Mutating a minibinder against a Bacteroidales beta-hydroxyacyl-ACP dehydratase

A phenylalanine on an accessible strand marked the binding site of the target, a beta-hydroxyacyl-ACP dehydratase from Bacteroidales. The starting 84-residue minibinder paired its first strand with that target strand and laid its first helix over a neighboring, largely nonpolar surface. All structures, and all judgments of whether binding rose, fell or held, were computed rather than measured.

Target sequence: MNREQIMQVLPHRAPMLLVDSIEPQPDGSVLACYTVPEKPFFCEGHFPGNPIVPGVILCEMMAQSCCMLFADAFKENLLVYRSMDQVKFRAEVHPCDTCEIHARLVEHKGSVYMCDVNLSVEGKRCAQGRITLAAVPR

Starting binder: GRYYFLKLFEALQKIFDKLRSYGFDLDIDTELSINFTHLSDEDGVSVFRVDVEVTNKNGEKRYFTFLLLISDDSITVTLIEERN

In silico complex, binder last:
Amino acid sequence: MNREQIMQVLPHRAPMLLVDSIEPQPDGSVLACYTVPEKPFFCEGHFPGNPIVPGVILCEMMAQSCCMLFADAFKENLLVYRSMDQVKFRAEVHPCDTCEIHARLVEHKGSVYMCDVNLSVEGKRCAQGRITLAAVPR
Amino acid sequence: GRYYFLKLFEALQKIFDKLRSYGFDLDIDTELSINFTHLSDEDGVSVFRVDVEVTNKNGEKRYFTFLLLISDDSITVTLIEERN
């Protein structure tokens, strides 16, 4: 799926659509990709002369990728944060880096979706965690 | 109303800023857990309790409870409790 197809699933739009492509995997997981812009808004002031993608943006990238695991839920609902568990930051991400995000559904119970997710750049793990989302009606 | 997704990202950003101001930069080798508990909706204001556990690179843990208020016009994050 490309950005145009993703926008038919996710409500996010530029500059807050933080996923460029998503590929369903044979095991039911997804591989998402996002290339950080050269001058991203979220690095303004973070930090002068040394732009680094903030951890909160890495969390949002991972959450948007998790949402793609259950595209049908977005037809009737919005997905919102319920919790994040054991989110760990392992390496910095910089402008122009291409993030590869692997997300898998751990448990779906009622309106609650629990996902394991990790984010890597050129094979190096940069962030990981368990993100739980709740579906709420539109 | 239904302003949840963008507002919740902004709320998350404010929480991370608060943690940094308390000396908990979410740097390499840190760990974070957050839980959002919806408490009420009154007069256009949604109220959440936000429970945060942060572990720094030295393995030191801290627990924060924030009160999060969301309305059409504002988002406020207030520290209620910090403990070891």
């Amino acid at each position: 799926m490309n950005r145009e197809q993703i926008m038919q699933v996710l409500p996010h739009r530029a500059p807050m659509l933080l996923v460029d492509s998503i590929e369903p995997q044979p095991d039911g997981s997804v591989l998402a990709c996002y290339t950080v812009p050269e001058k991203p808004f979220f690095c303004e002031g973070h930090f002068p002369g040394n732009p680094i993608v903030p951890g909160v943006i890495l969390c949002e990238m991972m959450a948007q990728s998790c949402c793609m695991l259950f595209a049908d839920a977005f037809k009737e609902n919005l997905l919102v944060y319920r919790s994040m568990d054991q989110v760990k930051f392992r390496a910095e991400v910089h402008p122009c880096d291409t993030c590869e995000i692997h997300a898998r559904l751990v448990e779906h119970k009622g309106s609650v979706y629990m996902c394991d997710v990790n984010l890597s750049v050129e094979g190096k793990r940069c962030a990981q965690g368990r993100i739980t989302l709740a579906a709420v009606p539109r | 109303g239904r302003y949840y997704f963008l507002k919740l990202f902004e709320a998350l950003q404010k929480i991370f800023d608060k943690l940094r101001s308390y000396g908990f930069d979410l740097d390499i080798d840190t760990e974070l857990s957050i839980n959002f508990t919806h408490l009420s909706d009154e007069d256009g204001v949604s109220v959440f309790r936000v429970d945060v556990e942060v572990t720094n690179k030295n393995g030191e843990k801290r627990y924060f409870t924030f009160l999060l208020l969301i309305s059409d016009d504002s988002i406020t994050v207030t520290l209620i409790e910090e403990r070891n």

Each step mutated the template, the best binder up to that point, and was compared with it.

Step 1. Binding was evaluated for Ile28Ala/Thr30Ile, which was predicted to hurt it. Loop residue Ile28 had rested against target Arg90 and Ala91, whereas the short alanine only grazed target Phe89. Strand residue 30 kept its backbone hydrogen bond to Phe89, but binder Leu26 lost contact with that residue. Poorer packing around the loop was a plausible cause, and the starting design remained the template.

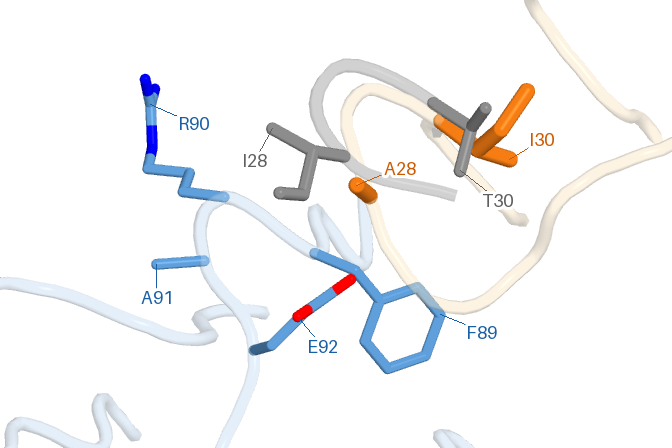
Thr30Ile and Ile28Ala near target Phe89, Arg90 and Ala91, with old side chains gray, new ones orange and target residues blue. The close-ups each come from a single predicted structure, whose polar contacts are dashed; the description keeps to bonds found in a majority of the models.

Step 2. The Arg2Met/Phe9Leu/Phe16Lys mutations spared predicted affinity and were not carried forward. On the helix, Leu9 covered the same target patch as phenylalanine (Met16, Val56, Ile57 and Glu60), suggesting that aromaticity was dispensable there. Lys16 kept target Val56 but gave up Gly55 and Cys59. Met2, in the opening loop, newly reached target Pro11 and may have compensated.

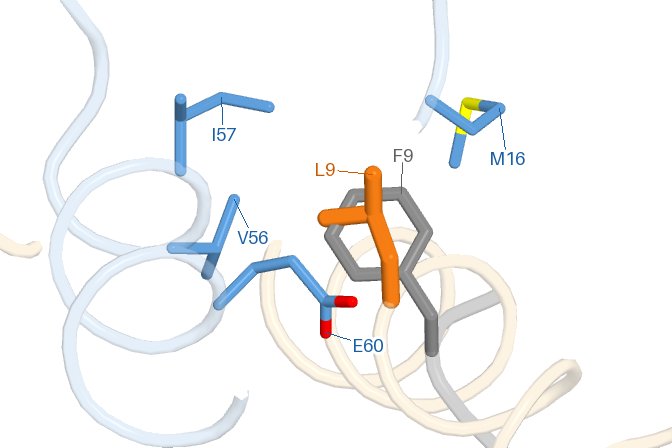
Phe9Leu beside target Met16, Val56, Ile57 and Glu60.

Step 3. The modelled interaction of the Phe16Asn/Asp27Phe variant lost strength against the template. Small, polar Asn16 retained only target Val56, and binder Phe9 lost contact with that valine. Phe27, in the loop, found target Phe47 without rescuing the variant. Since Lys16 had shed the same contacts harmlessly, position 16 alone did not explain the decline.

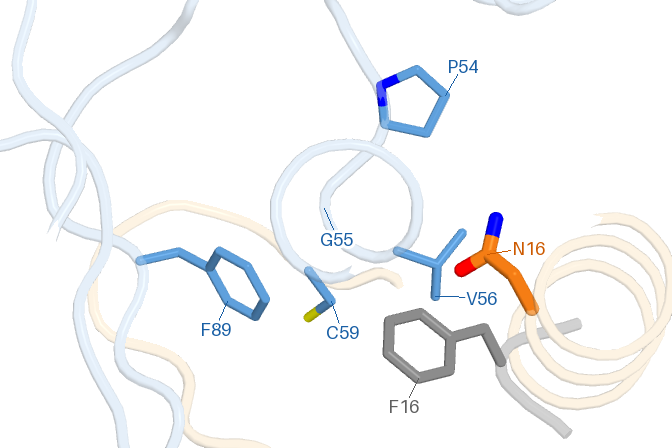
Phe16Asn beside target Gly55, Val56 and Cys59.

Step 4. Arg2Gly/Phe9Trp/Thr30Ile hurt computed binding. Trp9 kept target Met16 but left Val56, Ile57 and Glu60 for Phe41, perhaps because the indole was too large for the original spot. Ile30 this time lost the backbone bond to target Phe89. Position 2 made no lasting contact before or after.

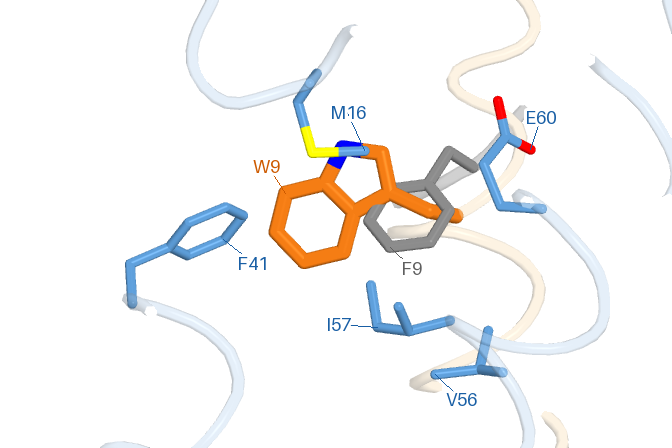
Phe9Trp among target Met16, Phe41, Val56, Ile57 and Glu60.

Step 5. The Phe5Ile/Asp29Asn/Leu32Gly mutations left predicted affinity about level, and the template stayed. Helix residue 5 traded target His12 and Leu79 for Leu78, Val80 and Val136. On the strand, Asn29 still bonded to the backbone of target Phe89, and Gly32 to those of Gln86 and Val87, as main-chain pairing needs no particular side chain. Binder Glu31 gained a salt bridge to target Lys88.

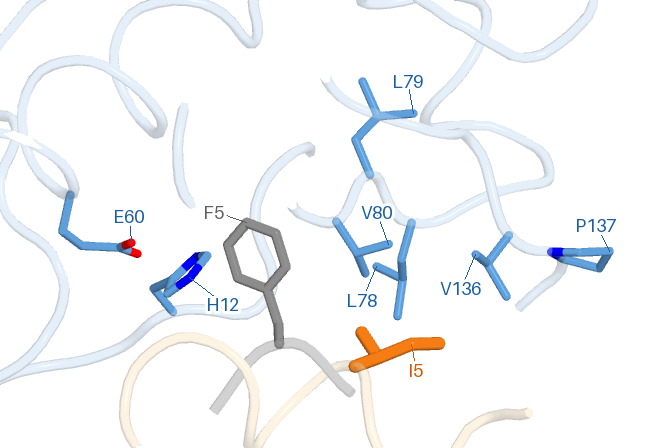
Phe5Ile near target His12, Leu78, Leu79, Val80 and Val136.

Step 6. The Leu26Glu/Ile28Leu/Glu31Ile variant lost a great deal of predicted strength. No reliable binding arrangement emerged, so its contacts could not be read. The mutations had put a charge where Leu26 met target Phe89, reshaped residue 28 and removed the acid beside target Gln86; any of these could have contributed.

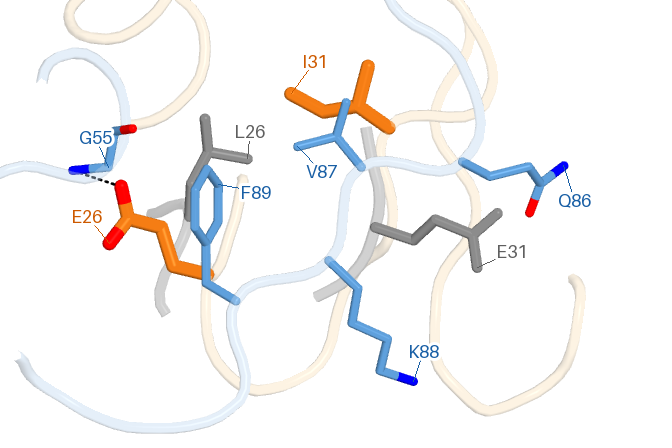
Glu31Ile and Leu26Glu near target Gly55, Gln86, Lys88 and Phe89.

Step 7. Binding was evaluated for Phe9Ile/Leu26Lys/Leu32Arg, which hurt it badly in the prediction. Ile9 held only target Glu60, its beta-branched shape apparently fitting the patch less well than leucine's. Lys26 let go of target Phe89. Arg32 preserved the backbone bonds but brought a long, charged side chain near nonpolar target Val87.

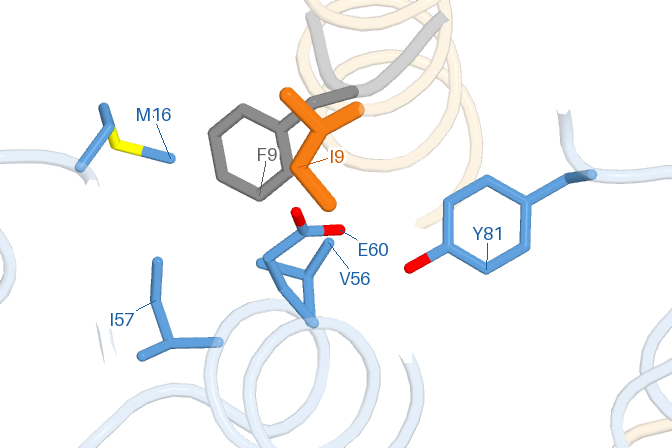
Phe9Ile near target Met16, Val56, Ile57 and Glu60.

Step 8. The Thr30Trp/Asn35Ser/Phe36Leu mutations compromised predicted affinity. Trp30 lost the backbone bond to target Phe89. Further along the strand, Leu36 kept its backbone bond to target Arg82 but lacked the ring's packing against Tyr81 and Arg82, while residue 35 remained marginal. The pairing seemed to have loosened at both ends.

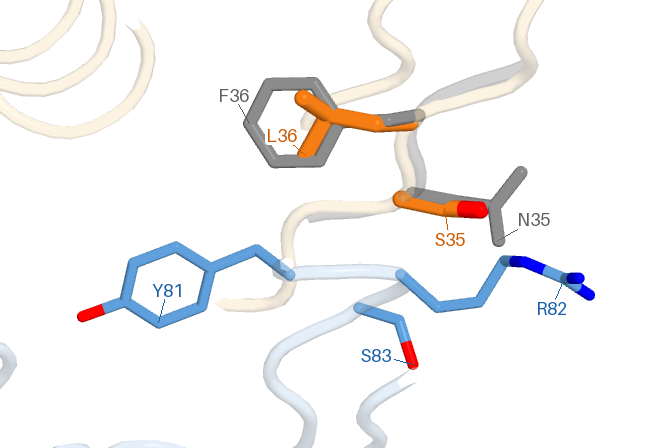
Phe36Leu and Asn35Ser beside target Tyr81, Arg82 and Ser83.

Step 9. The modelled interaction of the Ile28His/Glu31Leu variant fell far below the template's. Again no trustworthy complex was obtained. As in step 6, Ile28 had been replaced and Glu31 made hydrophobic, so the two effects stayed entangled. Glutamate plausibly suited its polar target neighbors, Gln86 and Lys88, better than leucine did.

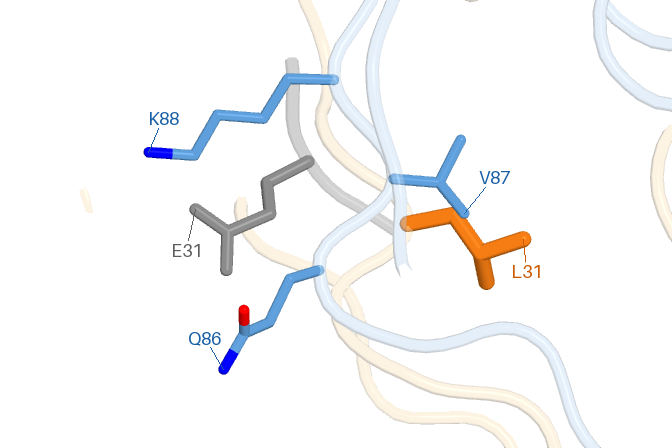
Glu31Leu beside target Gln86, Val87 and Lys88.

Step 10. Leu8Phe/Leu32Val/Asn35Leu helped predicted binding and became the template. Helix residue Phe8 met target Val80 and Tyr81 as leucine had, now with a broader aromatic face. Val32 preserved the backbone bonds, Leu35 only brushed target Arg82 and Ser83, and binder Ile34 gained packing against target Met84. Valine's preference for strands may have helped, but no mutation could be credited alone.

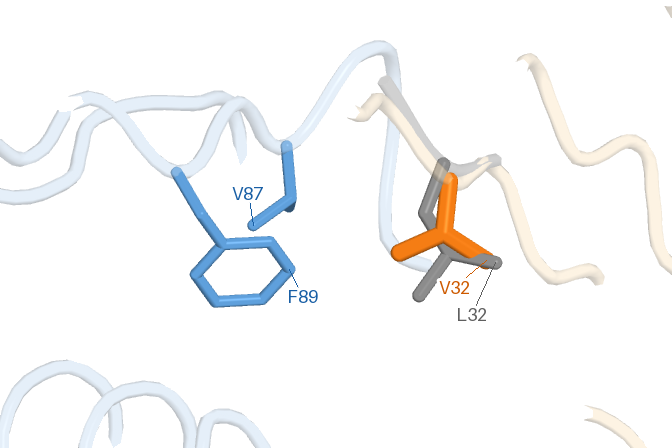
Leu32Val beside target Val87 and Phe89.

Step 11. The Phe5Pro/Leu6Phe/Leu35Met mutations spared computed affinity without displacing the template. Near the start of the helix, where proline is often tolerated, Pro5 kept target His12 and exchanged Leu79 and Tyr81 for Leu78. Phe6 lost His12, while Met35 settled against target Arg82 and Ser83. The gains and losses appeared to cancel.

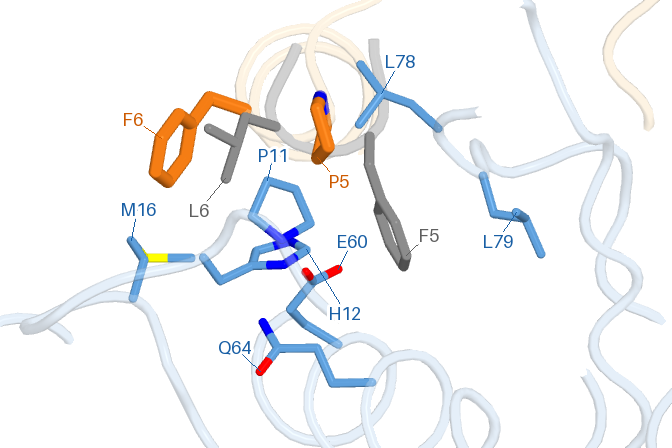
Phe5Pro and Leu6Phe near target His12, Met16, Leu78 and Leu79.

Step 12. The Tyr3Met/Leu12Glu variant lost much of the template's predicted strength. Helix residue Leu12 had nestled among target Val56, Tyr81 and Met84. Glutamate lost Val56 and placed its negative charge near target Glu60, so repulsion and the cost of burying an acid were likely causes. Met3 also gave up target Pro11.

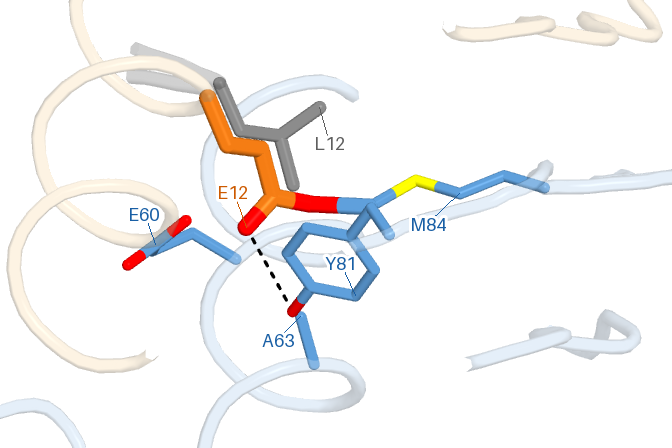
Leu12Glu near target Glu60, Tyr81 and Met84, with the old binder laid onto the new pose.

Step 13. Binding was evaluated for Phe8Tyr/Ser33Ala, which was predicted to hurt it severely. Tyr8 kept target Val80 but lost Tyr81. Ala33, lacking a hydroxyl, no longer bonded to the backbone of target Gln86; binder Val32 lost its bond to Gln86 too, and binder Ile34 its packing with target Met84. Serine may have steadied the strand pairing, though the tyrosine could have shared the blame.

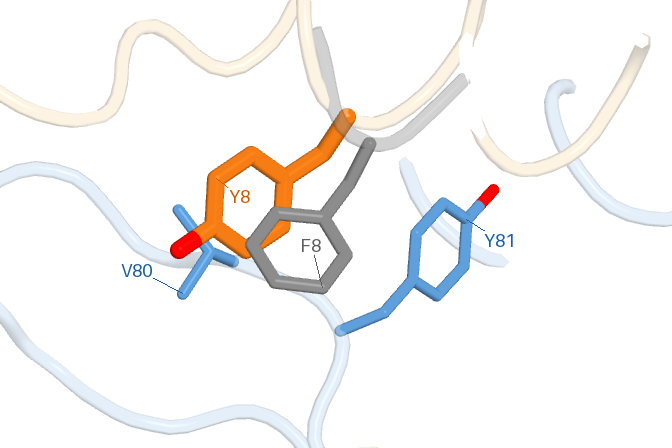
Phe8Tyr beside target Val80 and Tyr81.

Step 14. The Arg2Tyr/Phe16Leu/Leu26His mutations sharply compromised predicted affinity. Leu16 kept only target Val56, His26 made no stable contact, and residue 2 stayed peripheral. Polar or charged residues at 26 had now accompanied large losses in steps 6, 7 and 14, suggesting that the space beside target Phe89 favored a nonpolar side chain.

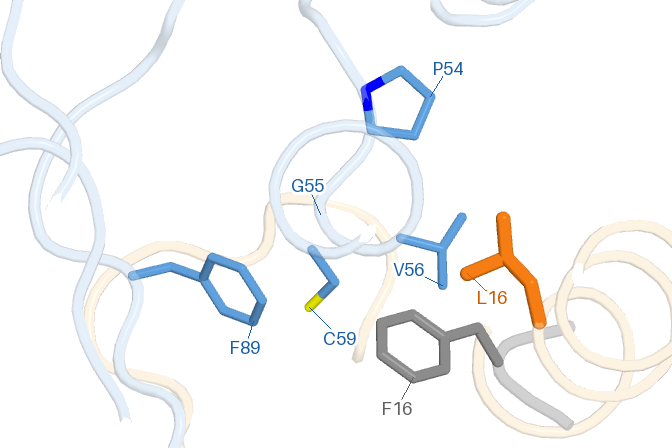
Phe16Leu near target Gly55, Val56, Cys59 and Phe89.

Step 15. The modelled interaction of the Phe5Gln/Leu26Met variant gained strength, making it the template. Gln5 lay against target Pro11, Leu78, Leu79 and Val80, and hydrogen bonded to the Leu79 backbone, which a phenyl ring could not do. Met26 touched the target only lightly, but binder Phe16 now reached target Phe89, and binder Asp27 bonded to target His46 and contacted Ile52. Either mutation, or both, could have produced the gain.

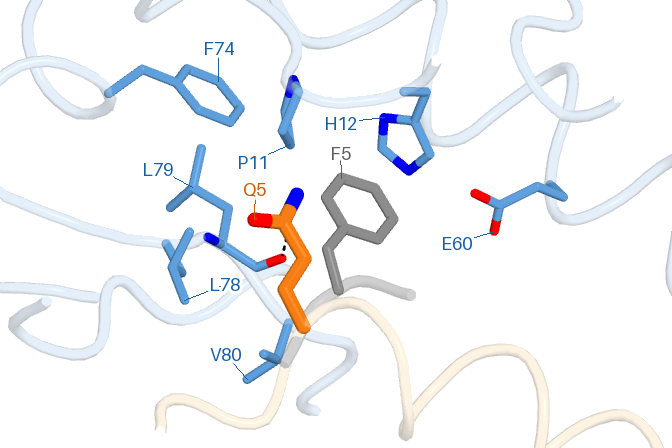
Phe5Gln near target Pro11, Leu78, Leu79 and Val80.

Step 16. Tyr3Met/Phe8Thr/Leu35Val neither helped nor hurt predicted binding and was set aside. Thr8 kept target Val80 and replaced packing against Tyr81 with a hydrogen bond to its backbone, which binder Tyr4 also bonded. These polar contacts may have made up for the ring. Residues 3 and 35 contributed little contact before or after.

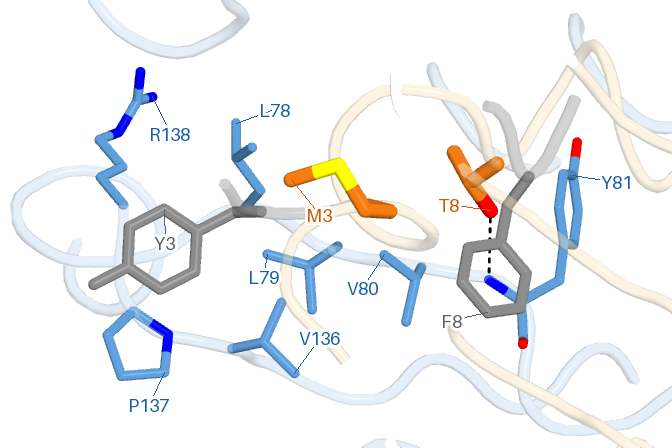
Phe8Thr and Tyr3Met near target Leu78, Val80 and Tyr81.

Step 17. The Asp27Ser/Ile34Val mutations spared predicted affinity, leaving the template in place. Ser27 lost the hydrogen bonds to target His46 and the Gly55 backbone, so these seemed dispensable. Val34, still branched and nonpolar, retained both backbone bonding and packing with target Met84.

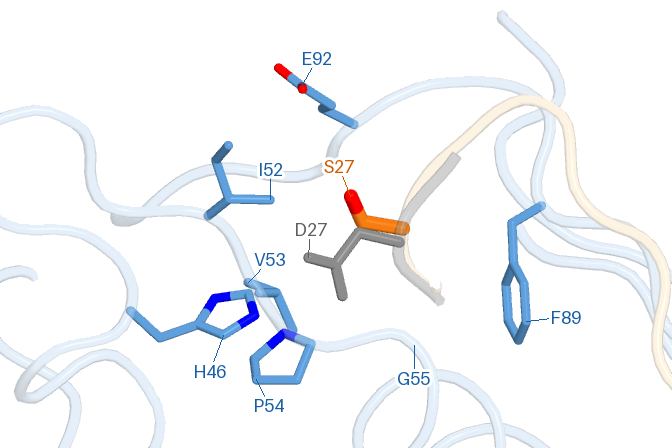
Asp27Ser near target His46, Ile52 and Gly55.

Step 18. The Ile28Val/Asn56Asp/Ile75Val variant kept the template's computed strength and was not adopted. Val28 held target Ala91 while releasing Arg90 and Glu92, suggesting that a smaller beta-branched residue sufficed. Binder positions 56 and 75, on other strands, did not engage the target.

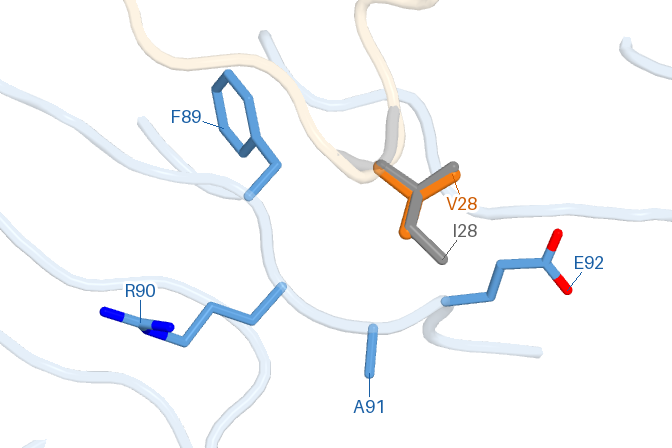
Ile28Val beside target Arg90, Ala91 and Glu92.

Step 19. Binding was evaluated for Arg2Tyr/Phe9Tyr/Ile34Leu, which made little predicted difference. Tyr9 covered the same target patch as phenylalanine, Leu34 kept target Met84 and added Ser83, and Tyr2 reached target Pro11 and His12. Binder Phe8 lost target Tyr81, possibly offsetting these additions, and the template stood.

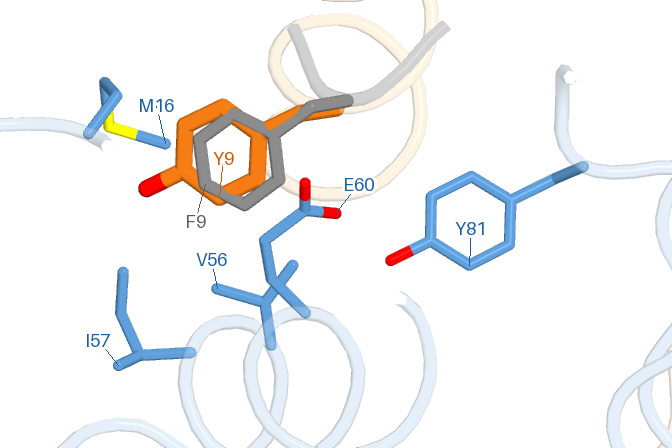
Phe9Tyr beside target Met16, Val56, Ile57 and Glu60.

The best design came from step 15 and carried Phe5Gln/Leu8Phe/Leu26Met/Leu32Val/Asn35Leu. It was predicted to bind better than the start, with a confidently modelled interface.

Final binder: GRYYQLKFFEALQKIFDKLRSYGFDMDIDTEVSILFTHLSDEDGVSVFRVDVEVTNKNGEKRYFTFLLLISDDSITVTLIEERN

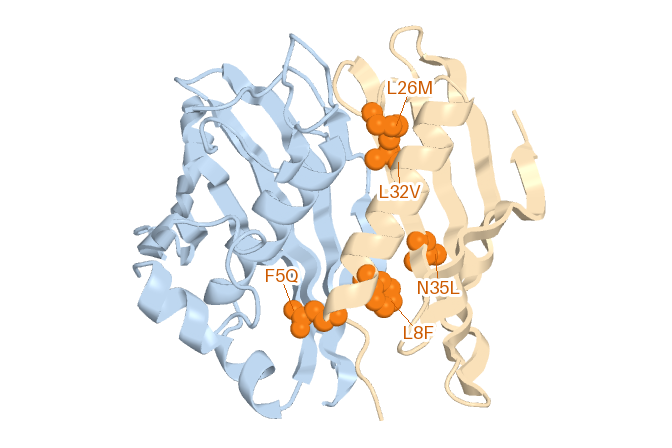
The final complex, with the target pale blue, the binder pale orange and side chains that differ from the start as orange spheres.

The predictions favored a binder strand, residues 29 to 36, paired with the target backbone between Arg82 and Phe89. The better designs had threonine at 30, glutamate at 31, valine at 32, serine at 33, an aliphatic residue at 34 and phenylalanine at 36. Before the strand, they favored leucine or methionine at 26 and isoleucine or valine at 28.

On the binder helix, the predictions favored phenylalanine, tyrosine or leucine at 9 over target Met16, Val56 and Ile57, and leucine at 12 against target Val56, Tyr81 and Met84. Phenylalanine at 16 covered target Gly55 and Cys59 best, although lysine was tolerated. Near target Leu79 to Tyr81, the best design used glutamine at 5 and phenylalanine at 8, but both positions accepted alternatives.

The clearest things to avoid were an acid at binder position 12, near target Glu60, and polar or charged residues at 26. Tryptophan or isoleucine at 9 or 30, a hydrophobic residue at 31, arginine at 32 and alanine at 33 also appeared only in designs predicted to be weaker. Because mutations always came in groups, each of these preferences remained an inference.